User: How does this 65-residue minibinder sit on its target, a YbjN domain-containing protein from Rhodobacterales?

Target: MKLGTLFATAALAMGLGAGAHAQQLLASDPQTFVDFFAAEGYRPELREDTVGDPMVMFRHEGKTEYLLFYDCTDNADCLSVQFFTIFPMEEGVPLDVLNDWNSGILKRFTRAYTYDDGKARLDMDIATSRDGISTRDFGVLMKLWLMRKDEFQESIGF

Starting design: SENMSPEEKRPIGVIRFFAAYLLEKLKAGTITEEELDELMFLANILPEDDPLRIEALRLVAEHRQ

This is the structural model for those sequences.
């Protein structure tokens, strides 16, 4: 019992490290986001965009969602991600509608603006740092994004 | 337009890339009706003088005749 007791202490320390919230979604490892979307029941695709930075695409309710990777070094080791959509408005969005959206107490976590040609953009930036974001926190943000996209579409009359 | 920041331009570039992919499916005869609707949506985000937009909208219209 004497020698087994000393070595049991070391084994317990190693066993405590397993199964913790060590699983983080890392912008430096886009596959972690691909695996998250797959685990949520989507069919994600990892691609590079025209600037060479990673992006993940998946389908939701017949439309394609895009997750862009930002703050990258040499097209890798990224530190943030962004959901976005663009609505091809013909007449633009009035500034008071945009201001009501951006200042809305129930519309937090996104920003909206128009391009010079009147097209409306909605996006959600998610800073992760090198430490990443938990699957639980990202899952909340993804659900908010999908809901905010639908709410914004209705509020701009698209 | 030409005064867009890189942050504004990158999403337009992503839209163009995926529109090009769907346009290839339309030309190959493998596009679904849902994807055809998406191609129209994406093409209308592109600048009005973009050759890809012009071709995509024309071919979608021809496909639906």
């Amino acid at each position: 019992m004497k020698l087994g007791t000393l070595f049991a202490t070391a084994a317990l320390a190693m066993g405590l490290g397993a199964g913790a919230h060590a699983q983080q979604l890392l912008a430096s490892d886009p596959q972690t986001f691909v695996d998250f979307f797959a685990a949520e029941g989507y069919r994600p695709e990892l691609r590079e965009d025209t600037v060479g930075d990673p992006m993940v695409m998946f389908r939701h309710e017949g439309k394609t969602e895009y997750l862009l990777f930002y703050d990258c070094t040499d097209n890798a080791d990224c530190l943030s991600v962004q959901f976005f959509t663009i609505f091809p408005m013909e007449e633009g969005v009035p500034l008071d509608v945009l201001n009501d959206w951006n200042s809305g107490i129930l519309k937090r976590f996104t920003r909206a603006y128009t391009y010079d040609d009147g097209k409306a953009r909605l996006d959600m930036d998610i800073a992760t740092s090198r430490d990443g974001i938990s699957t639980r926190d990202f899952g909340v943000l993804m659900k908010l994004w999908l809901m905010r996209k639908d709410e914004f579409q209705e509020s701009i009359g698209f | 337009s030409e005064n867009m920041s890189p942050e504004e331009k990158r999403p337009i570039g992503v839209i163009r890339f995926f529109a090009a992919y769907l346009l290839e499916k339309l030309k190959a005869g493998t596009i679904t009706e849902e994807e055809l609707d998406e191609l129209m949506f994406l093409a209308n985000i592109l600048p009005e003088d973009d050759p890809l937009r012009i071709e995509a909208l024309r071919l979608v219209a021809e496909h639906r005749q």

Reply: Its first two helices lie against the target's strands. On helix 1, Val14, Ile15 and Phe18 cover a patch that includes target Met55, Met57, Tyr66 and Phe84. On helix 2, Glu34 and Glu38 pair with target Arg59, while Phe41 and Ile45 rest against target Pro88. All structures and binding effects here are computed, not measured. Each mutant is compared with its parent, the best design so far.

User: What does Phe17→Asn + Glu38→His do?

Reply: Phe17 lies against target Arg47 and Met55, and Glu38 both pairs with target Arg59 and hydrogen-bonds to target Thr64. The mutant is a poorer predicted binder, with no reliable placement. Lost packing or lost charge pairing could be responsible.

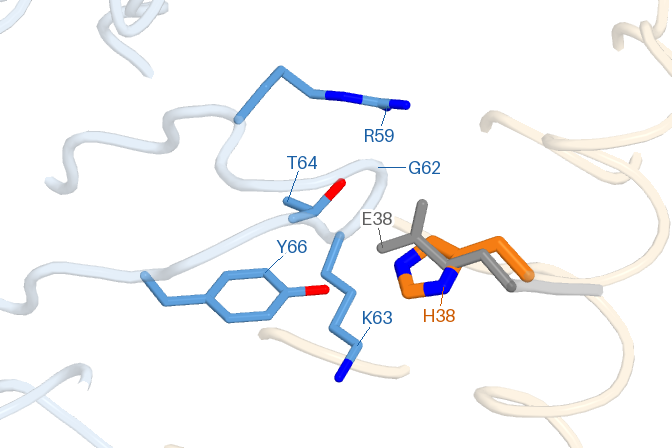
Glu38→His, with the old side chain in gray, the new in orange, and target residues including Arg59 and Thr64 in blue. In every panel, a dashed line is a polar contact in that particular model; the discussion ignores those that don't recur across predictions.

User: And Ile15→Val?

Reply: Ile15 touches target Tyr66 and Phe84. The substitution is computed to be unfavorable, and the binding mode becomes uncertain. Valine is one carbon smaller and may cover those rings less fully.

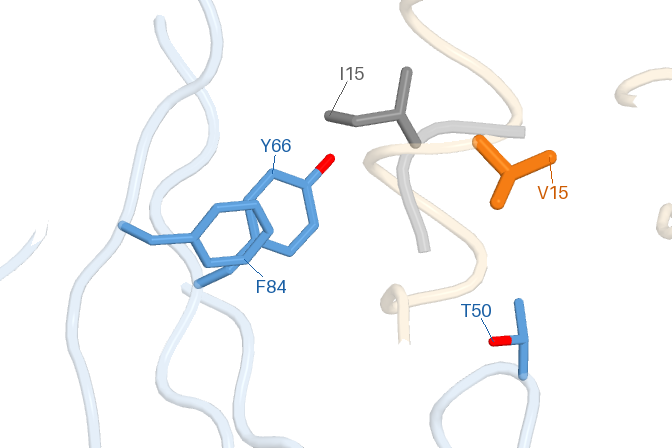
Ile15→Val beside target Tyr66 and Phe84.

User: What about Leu46→Tyr?

Reply: Leu46, in a binder loop, only grazes target Lys119. This mutant is expected to be a much weaker binder. No dependable pose emerges, and so marginal a contact does not explain the loss.

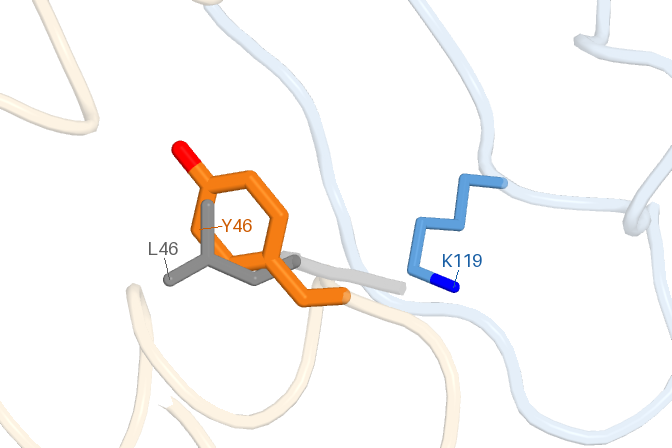
Leu46→Tyr laid onto the parent's pose, near target Lys119.

User: How does Glu34→His fare?

Reply: Glu34 forms a salt bridge with target Arg59 and touches target Gly62. Histidine is strongly disfavored by the calculation. Its contacts are uncertain, but a mostly neutral ring probably cannot replace an acid opposite arginine.

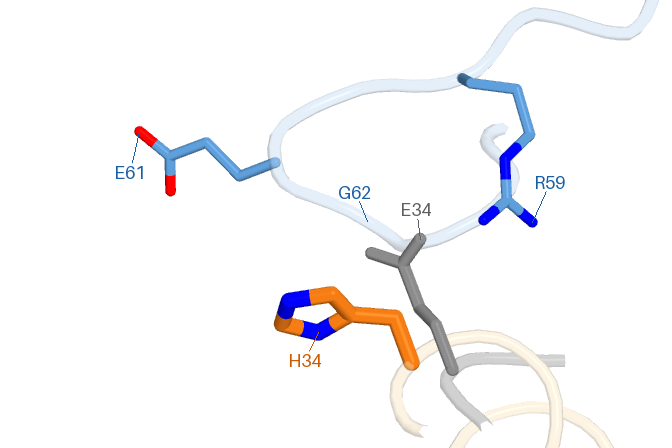
Glu34→His near target Arg59 and Gly62.

User: And Phe41→Arg?

Reply: Phe41 sits against target Pro88 and Phe158. The substitution is predicted to be highly deleterious. The binder cannot be placed with confidence, perhaps because a flexible, charged chain suits this nonpolar surface poorly.

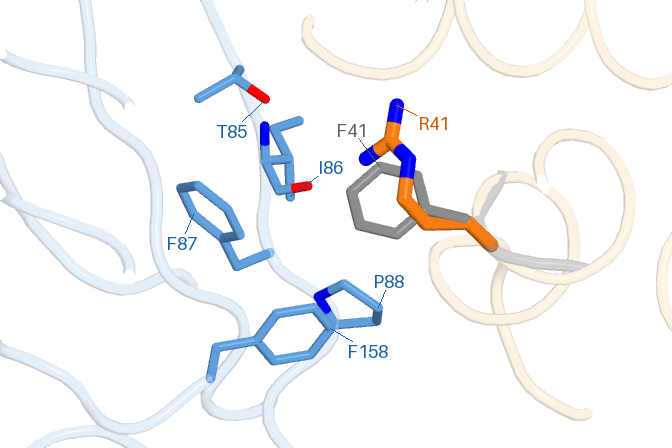
Phe41→Arg laid onto the parent's pose, beside target Pro88 and Phe158.

User: What happens with Val14→Trp + Ile45→Met?

Reply: Val14 nestles among target Met55, Tyr66 and Phe84, and Ile45 meets target Ile86 and Pro88. The mutant is a far poorer predicted binder, without a trustworthy pose. Tryptophan may be too bulky, though methionine could also contribute.

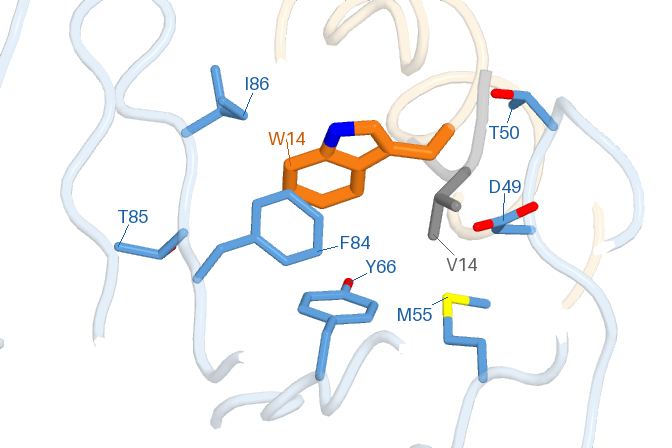
Val14→Trp among target Met55, Tyr66 and Phe84.

User: What about Leu42→His?

Reply: Leu42, on helix 2, only brushes target Tyr66. The mutant is expected to be a much stronger binder and becomes the parent. His42 hydrogen-bonds to that tyrosine, probably satisfying a hydroxyl that leucine cannot. Elsewhere, binder Arg10 gains contact with target Val51, and binder Glu38 with target Lys63.

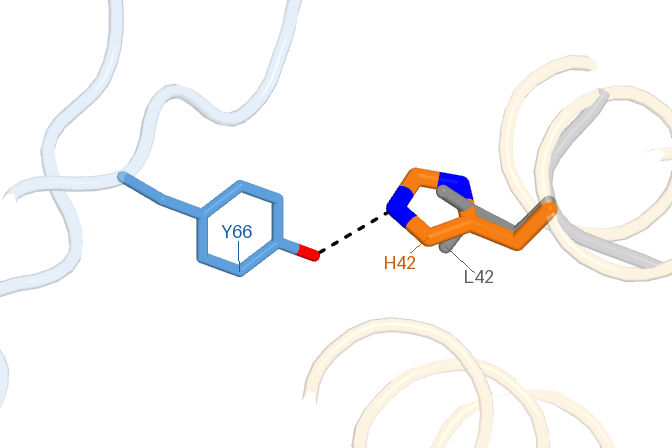
Leu42→His beside target Tyr66.

User: How does Phe41→Gln compare?

Reply: In this parent, Phe41 contacts target Phe87, Pro88 and Phe158. Glutamine is computed to be very unfavorable. It merely skims target Lys63 and Pro88, and binder Arg10 and Phe17 lose some packing too. Together with the arginine result, this suggests the site needs a large nonpolar face.

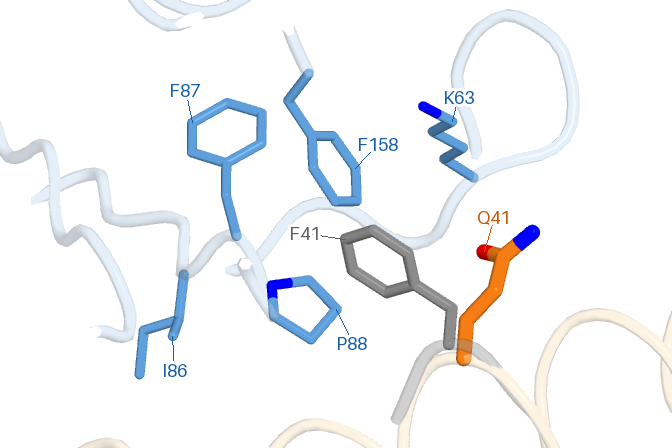
Phe41→Gln near target Phe87, Pro88 and Phe158.

User: And Glu8→Val?

Reply: Glu8, early in helix 1, touches target Tyr113 and Tyr115, with a backbone hydrogen bond to the latter. Valine is predicted to be deleterious. It still touches target Tyr115 but loses that bond. Although binder Val14 gains contact with target Asp49, binder Met4 and Arg10 shed contacts, suggesting that the helix settles less well.

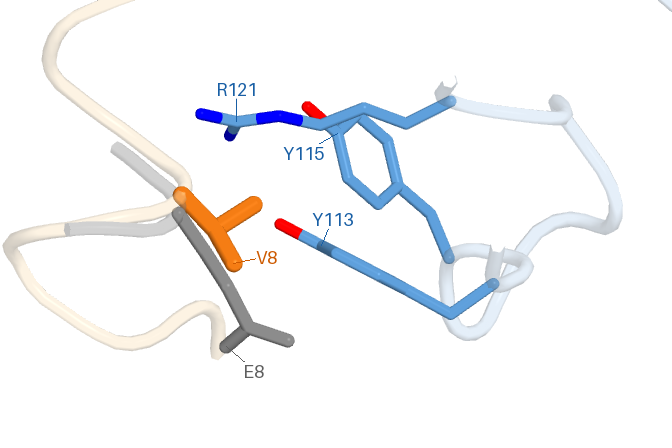
Glu8→Val beside target Tyr113, Tyr115 and Arg121.

User: What does Tyr21→Glu do?

Reply: Tyr21, on helix 1, has no consistent contact with the target. The substitution is predicted to be beneficial and joins His42 in the parent. Glu21 forms a salt bridge with target Arg47, which apparently outweighs binder Phe17 losing its packing against that arginine.

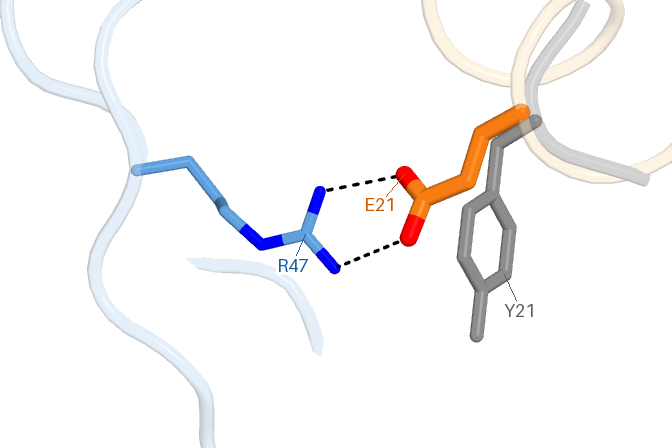
Tyr21→Glu near target Arg47.

User: What about Glu34→Leu + Asn44→Phe?

Reply: Glu34 pairs with target Arg59 and touches target Gly62, while Asn44, also on helix 2, meets target Pro88. The pair is disfavored by the calculation. Both packing contacts persist, but the salt bridge disappears. That is a plausible cause, consistent with Glu34→His, although the effect of Phe44 cannot be separated.

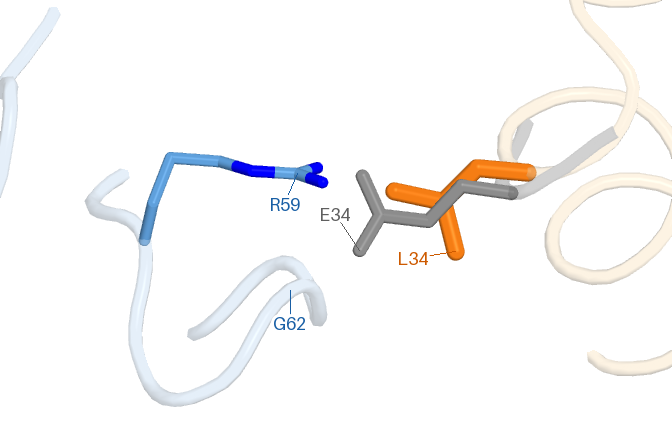
Glu34→Leu near target Arg59 and Gly62.

User: How does Ile15→Val fare in this parent?

Reply: Ile15 still lies against target Tyr66 and Phe84. Here the substitution is predicted to be neutral, and the parent stays. Valine retains only the contact with target Phe84. Perhaps binder His42 and Glu21 now anchor the complex enough to tolerate a trim that the starting design cannot.

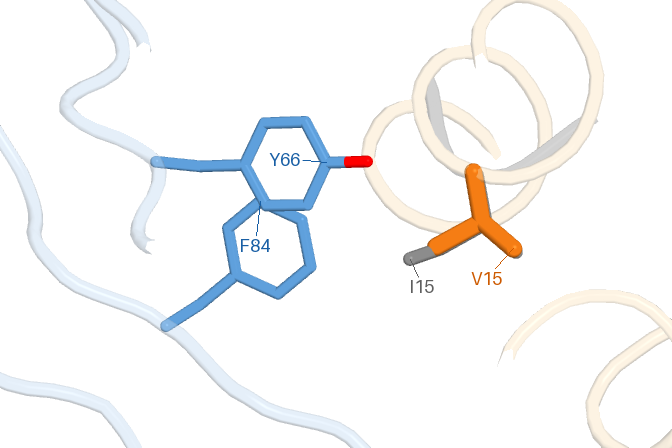
Ile15→Val with target Tyr66 and Phe84.

User: And Glu8→Asp?

Reply: Glu8 touches target Tyr115 and makes a backbone hydrogen bond to it. The mutant is a comparable predicted binder, so glutamate stays. Asp8 keeps the packing but trades that bond for a hydrogen bond to target Tyr113 and a salt bridge with target Arg121. These may provide compensation that valine cannot.

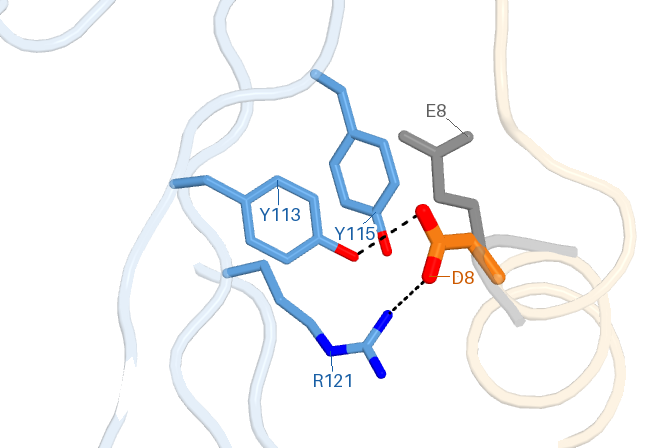
Glu8→Asp among target Tyr113, Tyr115 and Arg121.

User: What happens with Phe18→Gln + Ile45→Glu?

Reply: Phe18 covers target Met57, Thr64 and Tyr66, and Ile45 rests on target Ile86 and Pro88. The combination is computed to be highly unfavorable, leaving no credible pose. Both substitutions put polar groups against largely nonpolar surfaces, so either could be costly.

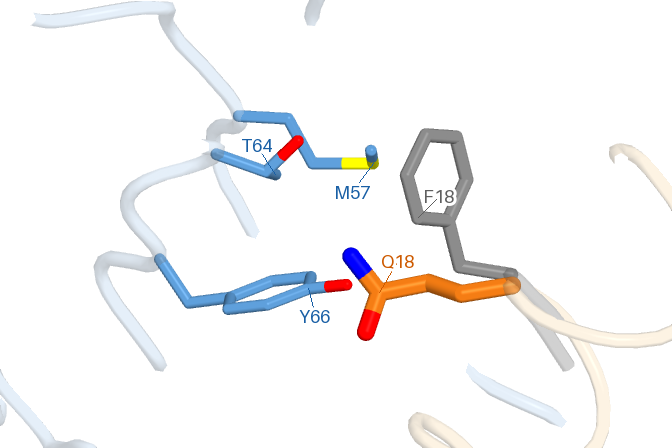
Phe18→Gln laid onto the parent's pose, beside target Met57, Thr64 and Tyr66.

User: And Phe18→Ser alone?

Reply: This removes the ring from the same target patch around Met57. The mutant is expected to be a much weaker binder. Its placement is unresolved, but small, polar serine presumably leaves the patch uncovered. Position 18 thus appears important even with binder Ile45 intact.

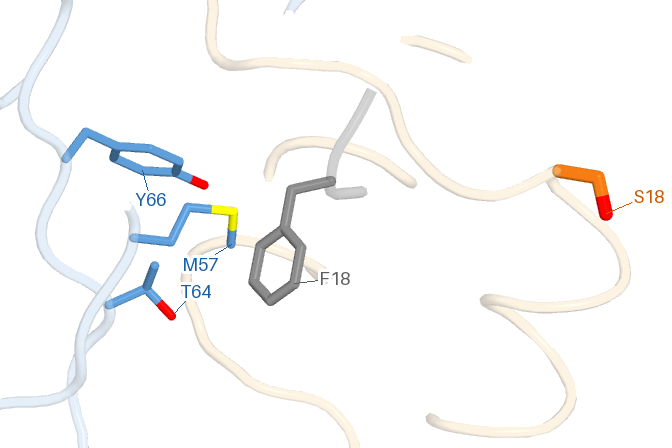
Phe18→Ser laid onto the parent's pose, near target Met57, Thr64 and Tyr66.

User: What does Pro11→His + Phe17→Asp do?

Reply: On helix 1, Pro11 touches target Phe84, while Phe17 now scarcely reaches target Arg47. The mutant is favored by the calculation and becomes the parent. His11 hydrogen-bonds to target Gln82 and Tyr115 and lies against target Phe84 and Arg121, whereas Asp17 just grazes target Thr50. Binder Glu7 gains hydrogen bonds to target Tyr70 and Gln82 and a salt bridge with target Arg121, while binder Met4 and Ile12 lose contact with target Tyr115. The new polar network may explain the gain, as may removing a helical proline, but neither substitution is assessed alone.

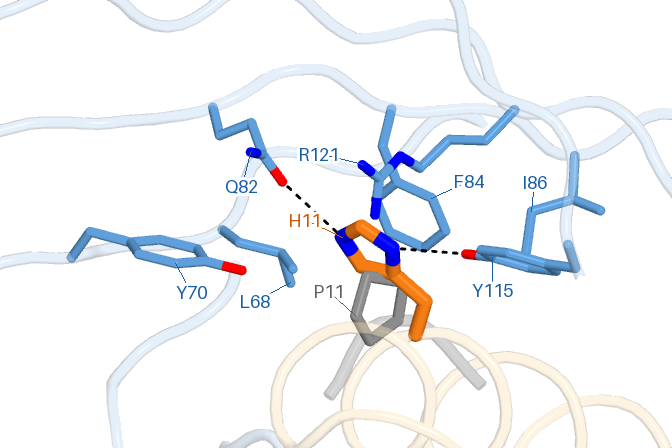
Pro11→His among target Gln82, Phe84, Tyr115 and Arg121.

User: Which design comes out best overall?

Reply: The one carrying Pro11→His + Phe17→Asp + Tyr21→Glu + Leu42→His. It is a far better predicted binder than the start, with a confidently modeled interface.

Final design: SENMSPEEKRHIGVIRDFAAELLEKLKAGTITEEELDELMFHANILPEDDPLRIEALRLVAEHRQ

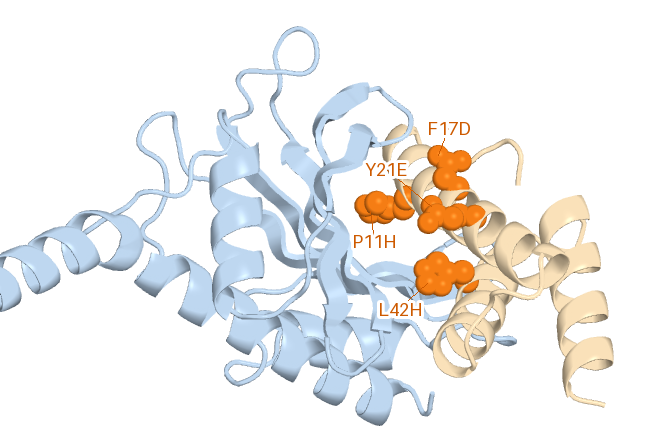
The whole final complex, with the target in pale blue, the binder in pale orange, and side chains that differ from the start as orange spheres.

User: What does this target want from a binder?

Reply: The predictions favor a nonpolar center: phenylalanine at binder position 18 against target Met57, and at 41 against target Pro88 and Phe158. Aliphatic side chains at 14, 15 and 45 complete it, though 14 and 45 are varied only in double mutants.

Around that center, they favor matched polar partners: acids at binder positions 34 and 38 for target Arg59, an acid at 21 for target Arg47, and histidine at 42 for target Tyr66. In the best design, binder His11 also bonds to target Gln82 and Tyr115, binder Glu7 pairs with target Arg111 and Arg121, and binder Arg10 with target Asp49 and Asp53. Either acid suits binder position 8.

In the binder, the predictions argue against polar replacements at 18 or 41, losing the acid at 34, valine at 8, tyrosine at 46 and, less certainly, extra bulk at 14.